Substitutions in a nanobody against anthranilate phosphoribosyltransferase

The target is anthranilate phosphoribosyltransferase from Campylobacterales, possibly a single domain of it: MEELDIIKRVFLLAIAKREEGESMQTTIESLVNTGMFDMNEAKQVLEELRASKHIVGDNLSMMGVMVANQAEQEFKQ

The starting nanobody, numbered sequentially along its chain: QLQLVESGGGLVQAGGSMRLSCAASRNIINYILGWHRQAPGKQRELVAKIVDTKPSYADSVKGRFTISRDNTKNTVYLQMNSLKVEDTAVYYCAALNEVTLPQYWGQGTQVTVSS

Co-folded model of the target and the binder:
Amino acid sequence: MEELDIIKRVFLLAIAKREEGESMQTTIESLVNTGMFDMNEAKQVLEELRASKHIVGDNLSMMGVMVANQAEQEFKQ
Amino acid sequence: QLQLVESGGGLVQAGGSMRLSCAASRNIINYILGWHRQAPGKQRELVAKIVDTKPSYADSVKGRFTISRDNTKNTVYLQMNSLKVEDTAVYYCAALNEVTLPQYWGQGTQVTVSS
């Protein structure tokens, strides 16, 4: 399984923790509002996650959910 | 419960150099680390960030500022060269990873560049 960088893991976990009914656009805007990303960077990360099939449509794939769960467990320690 | 403490700010003449430090209370290896600044009356802006070993910079500071880190000291640095009056701001250290939304911030350090 290919290792994802920290940025992609941050994006996947943020998407996994979004509120019910929240769009992908709203989640990306929240990440940009942290000040660590601009919108072009955030859109590029999303495109890469879709290309790697961690995101399908507006939702995490099963693979995306697995990566988000693993990342959360590793960093809660 | 990551704590960040900035230091190294002060008064410097235009054209001068200054190095800021940000000491973290815990290991920072799995964090996206950044320096932000906020000038009076302006929005806080990202100046530099480092993801693992790869830095990136705002266009306004490219070639003048260098972000680095020392993982053995849990410290992030910002080397600022060729300083300009417009670099005057409070500089904040920030850290973000996949479980820390919203991200951690330090209290800031003032940098004043005089002409």
């Amino acid at each position: 399984m290919e290792e994802l960088d920290i940025i992609k893991r941050v994006f996947l976990l943020a998407i996994a923790k979004r509120e019910e009914g929240e769009s992908m656009q709203t989640t990306i805007e929240s990440l940009v509002n942290t000040g660590m990303f601009d919108m072009n960077e955030a859109k590029q990360v999303l495109e890469e996650l879709r290309a790697s099939k961690h995101i399908v449509g507006d939702n995490l794939s099963m693979m995306g959910v697995m990566v988000a769960n693993q990342a959360e467990q590793e960093f809660k320690q | 419960q990551l704590q960040l403490v900035e230091s190294g700010g002060g008064l410097v003449q235009a054209g001068g150099s200054m190095r800021l430090s940000c000491a973290a209370s815990r290991n920072i290896i799995n964090y996206i680390l950044g320096w932000h600044r906020q000038a009076p009356g302006k929005q806080r802006e990202l100046v530099a960030k480092i993801v693992d070993t790869k830095p990136s910079y705002a266009d306004s500071v490219k070639g003048r500022f260098t972000i680095s880190r020392d993982n053995t000291k849990n410290t992030v640095y910002l080397q600022m060269n060729s300083l300009k009056v417009e670099d005057t701001a409070v500089y904040y250290c920030a850290a973000l990873n996949e479980v820390t939304l919203p991200q951690y911030w330090g209290q800031g350090t003032q940098v004043t560049v005089s002409s």

All structures and outcomes here reflect a computed picture of the interface, and none was measured in a laboratory.

1. The first mutant carries three substitutions in the nanobody's CDR3: glutamine in place of Glu98, alanine in place of Val99 and lysine in place of Leu101. Together they are predicted to stabilize the complex greatly, giving a new baseline. Residue 98 keeps target Leu13 and trades Val10 for Phe75, while residue 99 moves from target Phe75 to Leu31. Binder Leu101 used to cover that leucine, but the lysine has no consistent partner yet. The loop seems to redistribute itself over this hydrophobic surface, and no single substitution can take the credit.

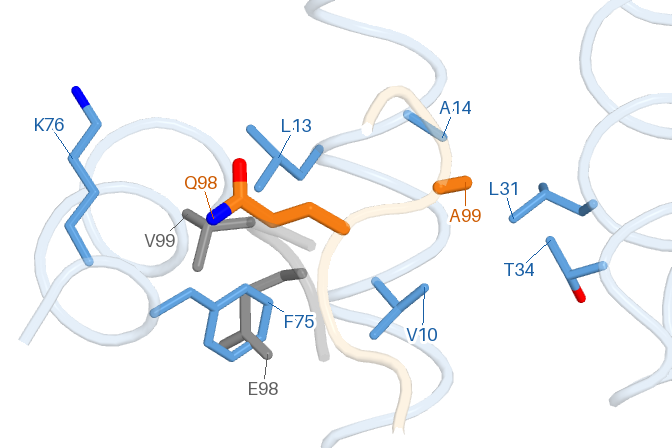
Glutamine in place of Glu98 and alanine in place of Val99, with old side chains gray, new ones orange and target residues, including Val10, Leu13, Leu31 and Phe75, blue. Throughout, dashed lines are the polar contacts of just the one model drawn; a bond that most other predictions lack is treated as absent in the text.

2. Phenylalanine in place of Asp52, in CDR2, is predicted to be highly deleterious. The aspartate only grazes target Asp5 and Ile6, and with phenylalanine the nanobody cannot be placed reliably. A bulky ring may not fit this partly polar edge.

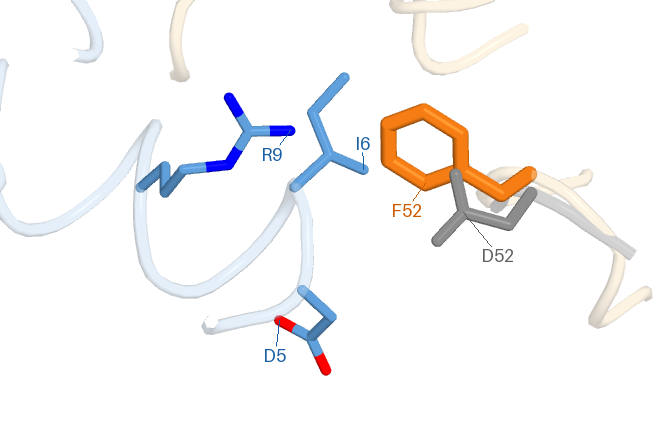
Phenylalanine in place of Asp52, overlaid on the earlier pose beside target Asp5, Ile6 and Arg9.

3. Glycine in place of Asn97, in CDR3, is expected to reduce affinity sharply. The asparagine rests against target Phe75, whereas glycine merely brushes Val10, Leu13 and Phe75. Binder Gln98 also loses target Leu13, although binder Arg26 picks up target Gln77. Removing the side chain probably costs packing and loosens the loop.

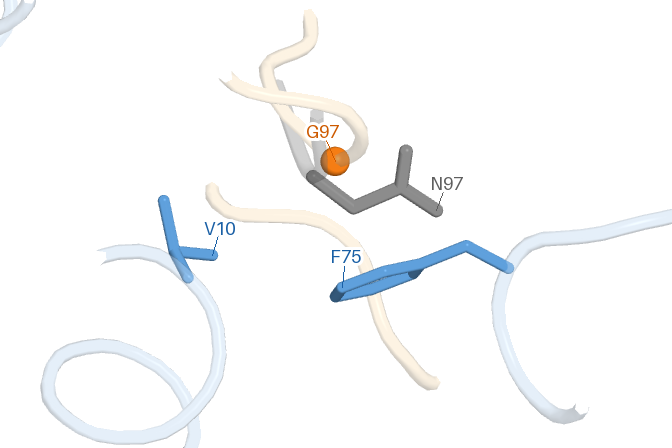
Glycine in place of Asn97, near target Val10 and Phe75.

4. Valine in place of Ala95, with isoleucine in place of both Ala99 and Gln103, is far inferior by the score. Residue 95 still only skims target Met36, and residue 99 leaves target Leu31 for Glu72, Phe75 and Lys76. Ile103 stays against target Thr34 and Met36 but gives up the hydrogen bond to the Thr34 backbone. Three added β-branched side chains might strain CDR3, but their effects cannot be separated.

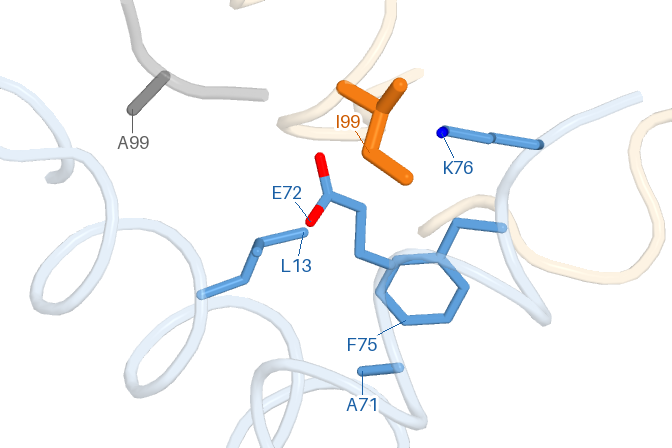
Isoleucine in place of Ala99 near target Glu72, Phe75 and Lys76, with the old binder overlaid on the new pose.

5. Isoleucine in place of Asn97 is predicted to destabilize the complex severely. Either side chain lies against target Phe75, and binder Thr100 even gains target Lys17, so the contacts do not explain the loss. Taken with the glycine result, it suggests that asparagine's shape or polarity supports the loop.

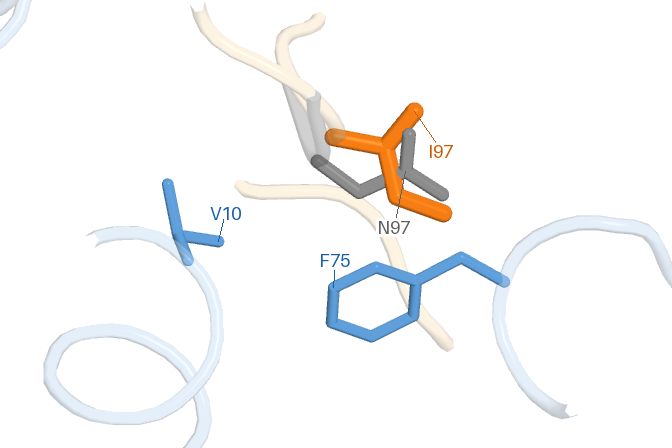
Isoleucine in place of Asn97, beside target Val10 and Phe75.

6. This mutant combines lysine in place of Asn30, serine in place of Asn97 and valine in place of Gln103, and is expected to reduce affinity greatly. Residues 30 and 97 remain on target Phe75. Residue 103 keeps its packing with target Thr34 but loses the hydrogen bond and the Met36 contact. Elsewhere, binder Leu96 loses target Thr34, while binder Ile32 gains target Met36 and binder His36 bonds to the target's Gly35 backbone. The earlier mutants make the loss of Asn97 a suspect, though it is not isolated here.

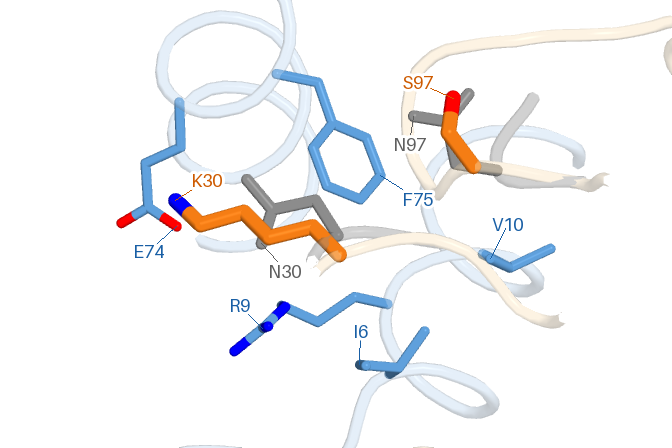
Lysine in place of Asn30 and serine in place of Asn97, with target Ile6, Val10, Glu74 and Phe75.

7. Glutamate in place of Pro102, in CDR3, is predicted to be beneficial and joins the baseline. Neither residue has a lasting contact with the target, but the pose shifts. Binder Asn30 gains a hydrogen bond to the target's Phe75 backbone. Framework His36 gains one to the target's Gly35 backbone and moves its packing from Gly35 to Met36. Meanwhile binder Ile32 loses target Ile7, and binder Asn97 loses target Phe75. The benefit looks indirect, perhaps because removing proline lets the loop settle differently.

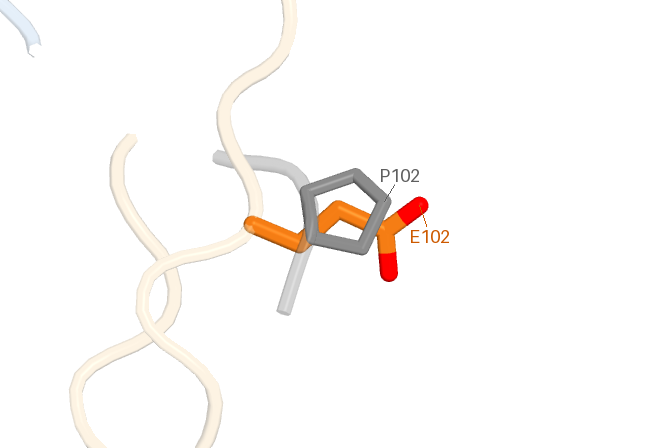
Glutamate in place of Pro102, with no target residue near enough to draw.

8. With tyrosine in place of Ile32, in CDR1, the mutant is far inferior by the score. The isoleucine sits against target Met36 and Phe37, whereas the tyrosine mutant has no dependable binding mode. A long ring with a polar tip is probably too much for this hydrophobic spot.

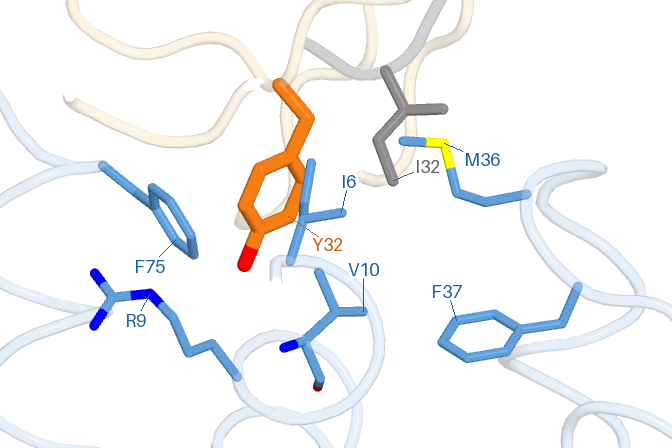
Tyrosine in place of Ile32, among target Ile6, Val10, Met36 and Phe37.

9. Valine in place of Gln103, now on its own, is expected to enhance affinity and is carried forward. Valine keeps the packing against target Thr34 without glutamine's hydrogen bond to its backbone. Binder His36 and Lys49 also lose packing with target Met36, as does binder Leu96 with target Phe37, so the contacts offer no clear reason for the gain. A compact side chain may cover the threonine at less cost in flexibility. Valine therefore seems an unlikely culprit in mutant 6, although the background differs.

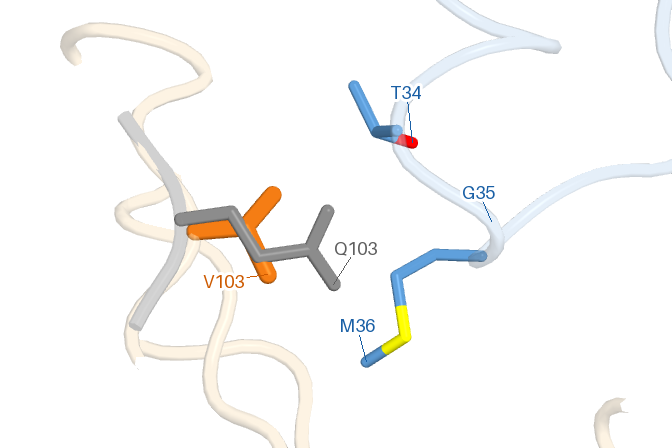
Valine in place of Gln103, beside target Thr34, Gly35 and Met36.

10. Methionine in place of Gly34, valine in place of Lys49 and tryptophan in place of Gln98 are together predicted to destabilize the complex greatly. No trustworthy pose emerges. In the baseline, binder Gly34 lightly touches target Met36, and Gln98 lies against target Ile6, Val10 and Phe75. Lys49 hydrogen-bonds to the target's Met36 backbone and forms a salt bridge with its Glu41. Valine can make neither polar link, and the two larger side chains may crowd the interface, so any of the three could be responsible.

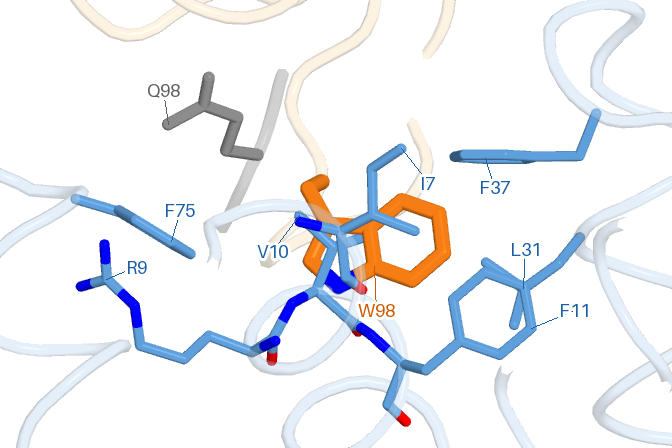
Tryptophan in place of Gln98, overlaid on the earlier pose among target Val10, Leu31, Phe37 and Phe75.

11. Leucine in place of Ala99 is predicted to be neutral, so alanine stays. By now the alanine contacts target Phe75. Leucine adds target Glu72 and Lys76, while binder Lys101 loses a hydrogen bond it has acquired with target Ser30. Extra packing against flexible, charged side chains apparently buys little.

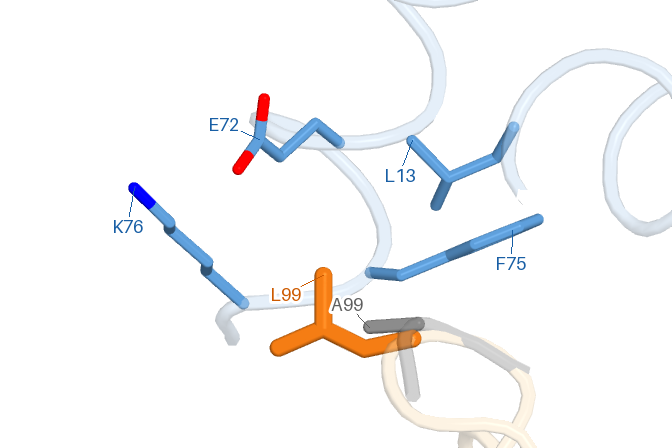
Leucine in place of Ala99, with target Leu13, Glu72, Phe75 and Lys76.

12. Serine in place of Asn30, in CDR1, is about equal by the score and is not adopted. Asparagine hydrogen-bonds to the backbone of target Phe75 and Gln77, while serine keeps only the Phe75 bond and packing. Binder Leu96 regains target Phe37, and Lys101 loses target Ser30. A small hydrogen-bond donor seems sufficient here.

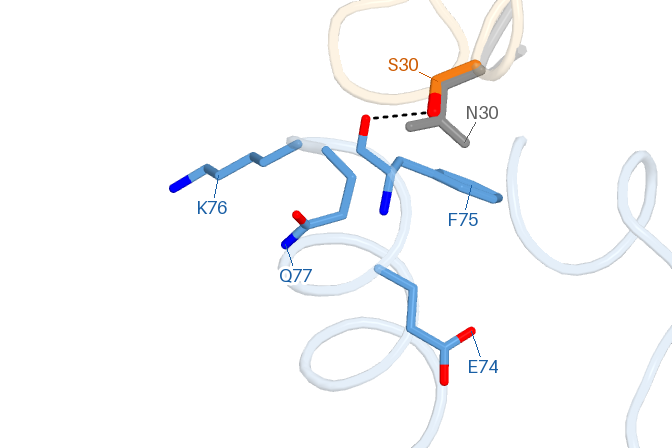
Serine in place of Asn30, beside target Glu74 through Gln77.

13. Glutamate in place of Asn30 is expected to reduce affinity. Both backbone hydrogen bonds disappear, leaving only glancing contact with target Glu74, Phe75 and Gln77. Lys101 again loses target Ser30, but that also happens in neutral mutants. More likely, the trouble is that a carboxylate cannot donate to backbone carbonyls and may be repelled by target Glu74.

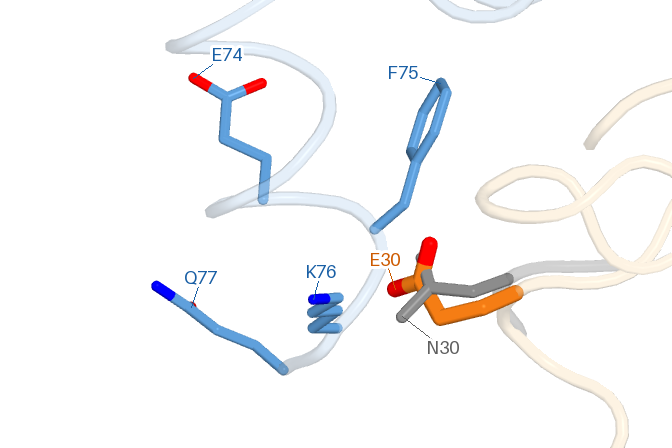
Glutamate in place of Asn30, beside target Glu74 through Gln77.

14. Glutamate in place of Asp52 is expected to leave affinity about unchanged, and the baseline keeps aspartate. In the current pose both lean on target Ile6, and the mutant restores the contact between binder Leu96 and target Phe37. This edge appears to accept either acidic side chain, in contrast to phenylalanine.

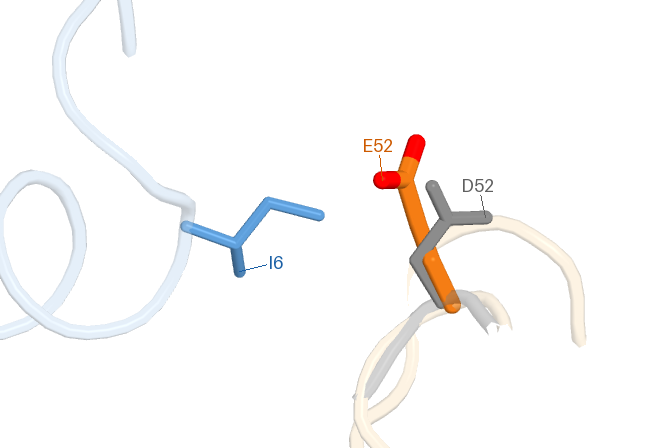
Glutamate in place of Asp52, next to target Ile6.

15. Glutamate in place of Gln98, a return to the starting residue, is predicted to be neutral, and glutamine is retained. Both lie against target Ile6, Val10 and Phe75, so shape seems to matter more than charge. This hints that mutant 1 owed more to positions 99 or 101, though the pose has since moved.

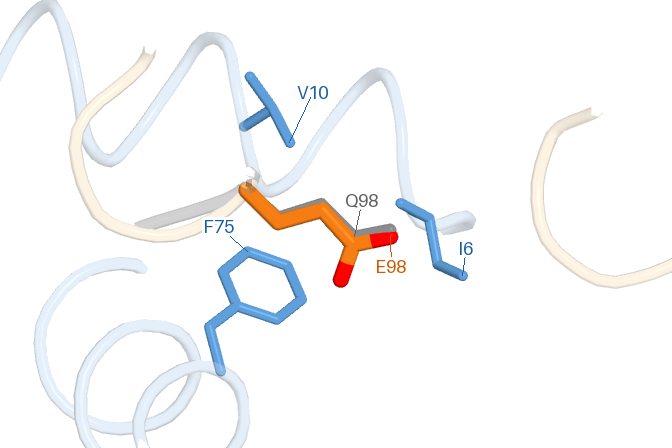
Glutamate in place of Gln98, with target Ile6, Val10 and Phe75.

16. Valine in place of Ile32 is predicted to be strongly deleterious. Shorter by one carbon, it holds target Met36 but no longer reaches Phe37, probably leaving a gap in the hydrophobic packing.

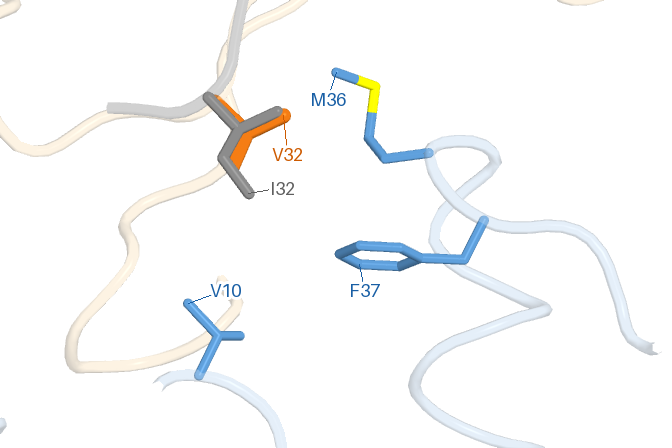
Valine in place of Ile32, near target Val10, Met36 and Phe37.

17. Phenylalanine in place of Ile32 is far inferior by the score. The ring keeps target Phe37 and reaches Ile6, Ile7 and Val10, but leaves Met36. With the tyrosine and valine results, this suggests that a close fit to target Met36 and Phe37 together matters more than broader contact.

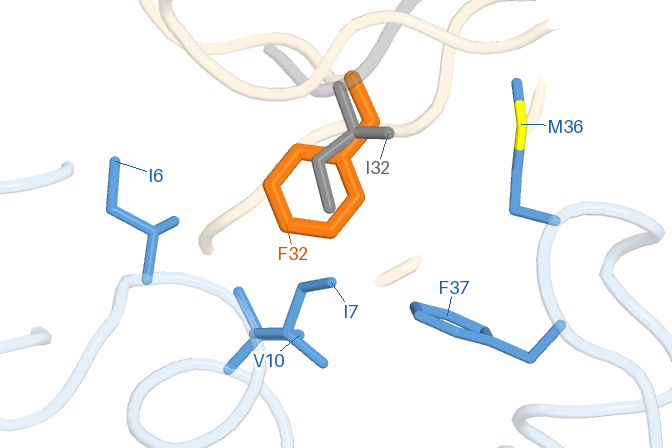
Phenylalanine in place of Ile32, among target Ile6, Ile7, Val10, Met36 and Phe37.

18. Leucine in place of Val51, in CDR2, is predicted to destabilize the complex severely. Valine nestles against target Ile6 and Ile7, while the leucine mutant finds no convincing placement. There may be no room for a longer side chain against this helix.

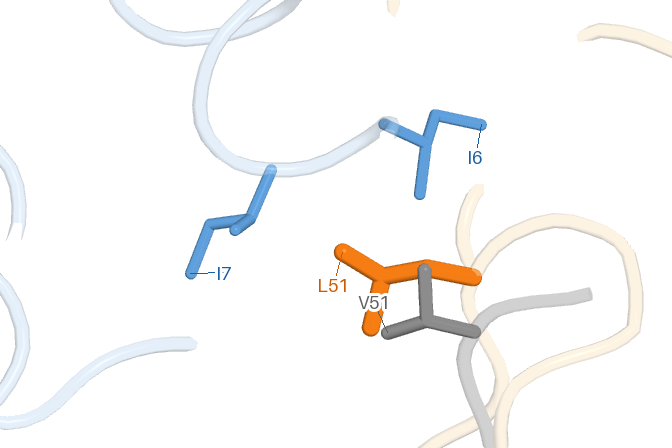
Leucine in place of Val51, beside target Ile6 and Ile7.

The best design is mutant 9, which carries Gln98, Ala99, Lys101, Glu102 and Val103. It is far superior to the start by the score, and its interface is predicted with confidence: QLQLVESGGGLVQAGGSMRLSCAASRNIINYILGWHRQAPGKQRELVAKIVDTKPSYADSVKGRFTISRDNTKNTVYLQMNSLKVEDTAVYYCAALNQATKEVYWGQGTQVTVSS

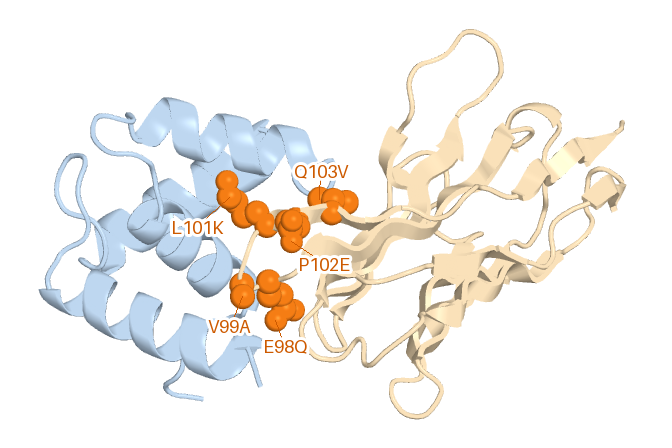
The final complex, with the target pale blue, the nanobody pale orange and side chains that differ from the start as orange spheres.

The predictions favor a binder that meets this target's hydrophobic surface with closely sized aliphatic side chains. Binder Ile32 covers target Met36 and Phe37, and Val51 covers target Ile6 and Ile7, while binder Leu46, Leu96 and Val103 gather around target Thr34 and Met36. Polar links complete the modelled interface: a small donor at binder position 30 for the target's Phe75 backbone, His36 for its Gly35 backbone, and Lys49 for its Met36 backbone and Glu41.

In CDR3, they favor keeping Asn97 and having glutamate rather than proline at 102. Glutamine or glutamate serves at 98, and alanine or leucine at 99. Lys101 ends up against target Ala14 and Leu31, with a hydrogen bond to Ser30 that appears dispensable. On the binder, the predictions argue against shrinking or enlarging Ile32, lengthening Val51, and placing phenylalanine at 52 or glutamate at 30.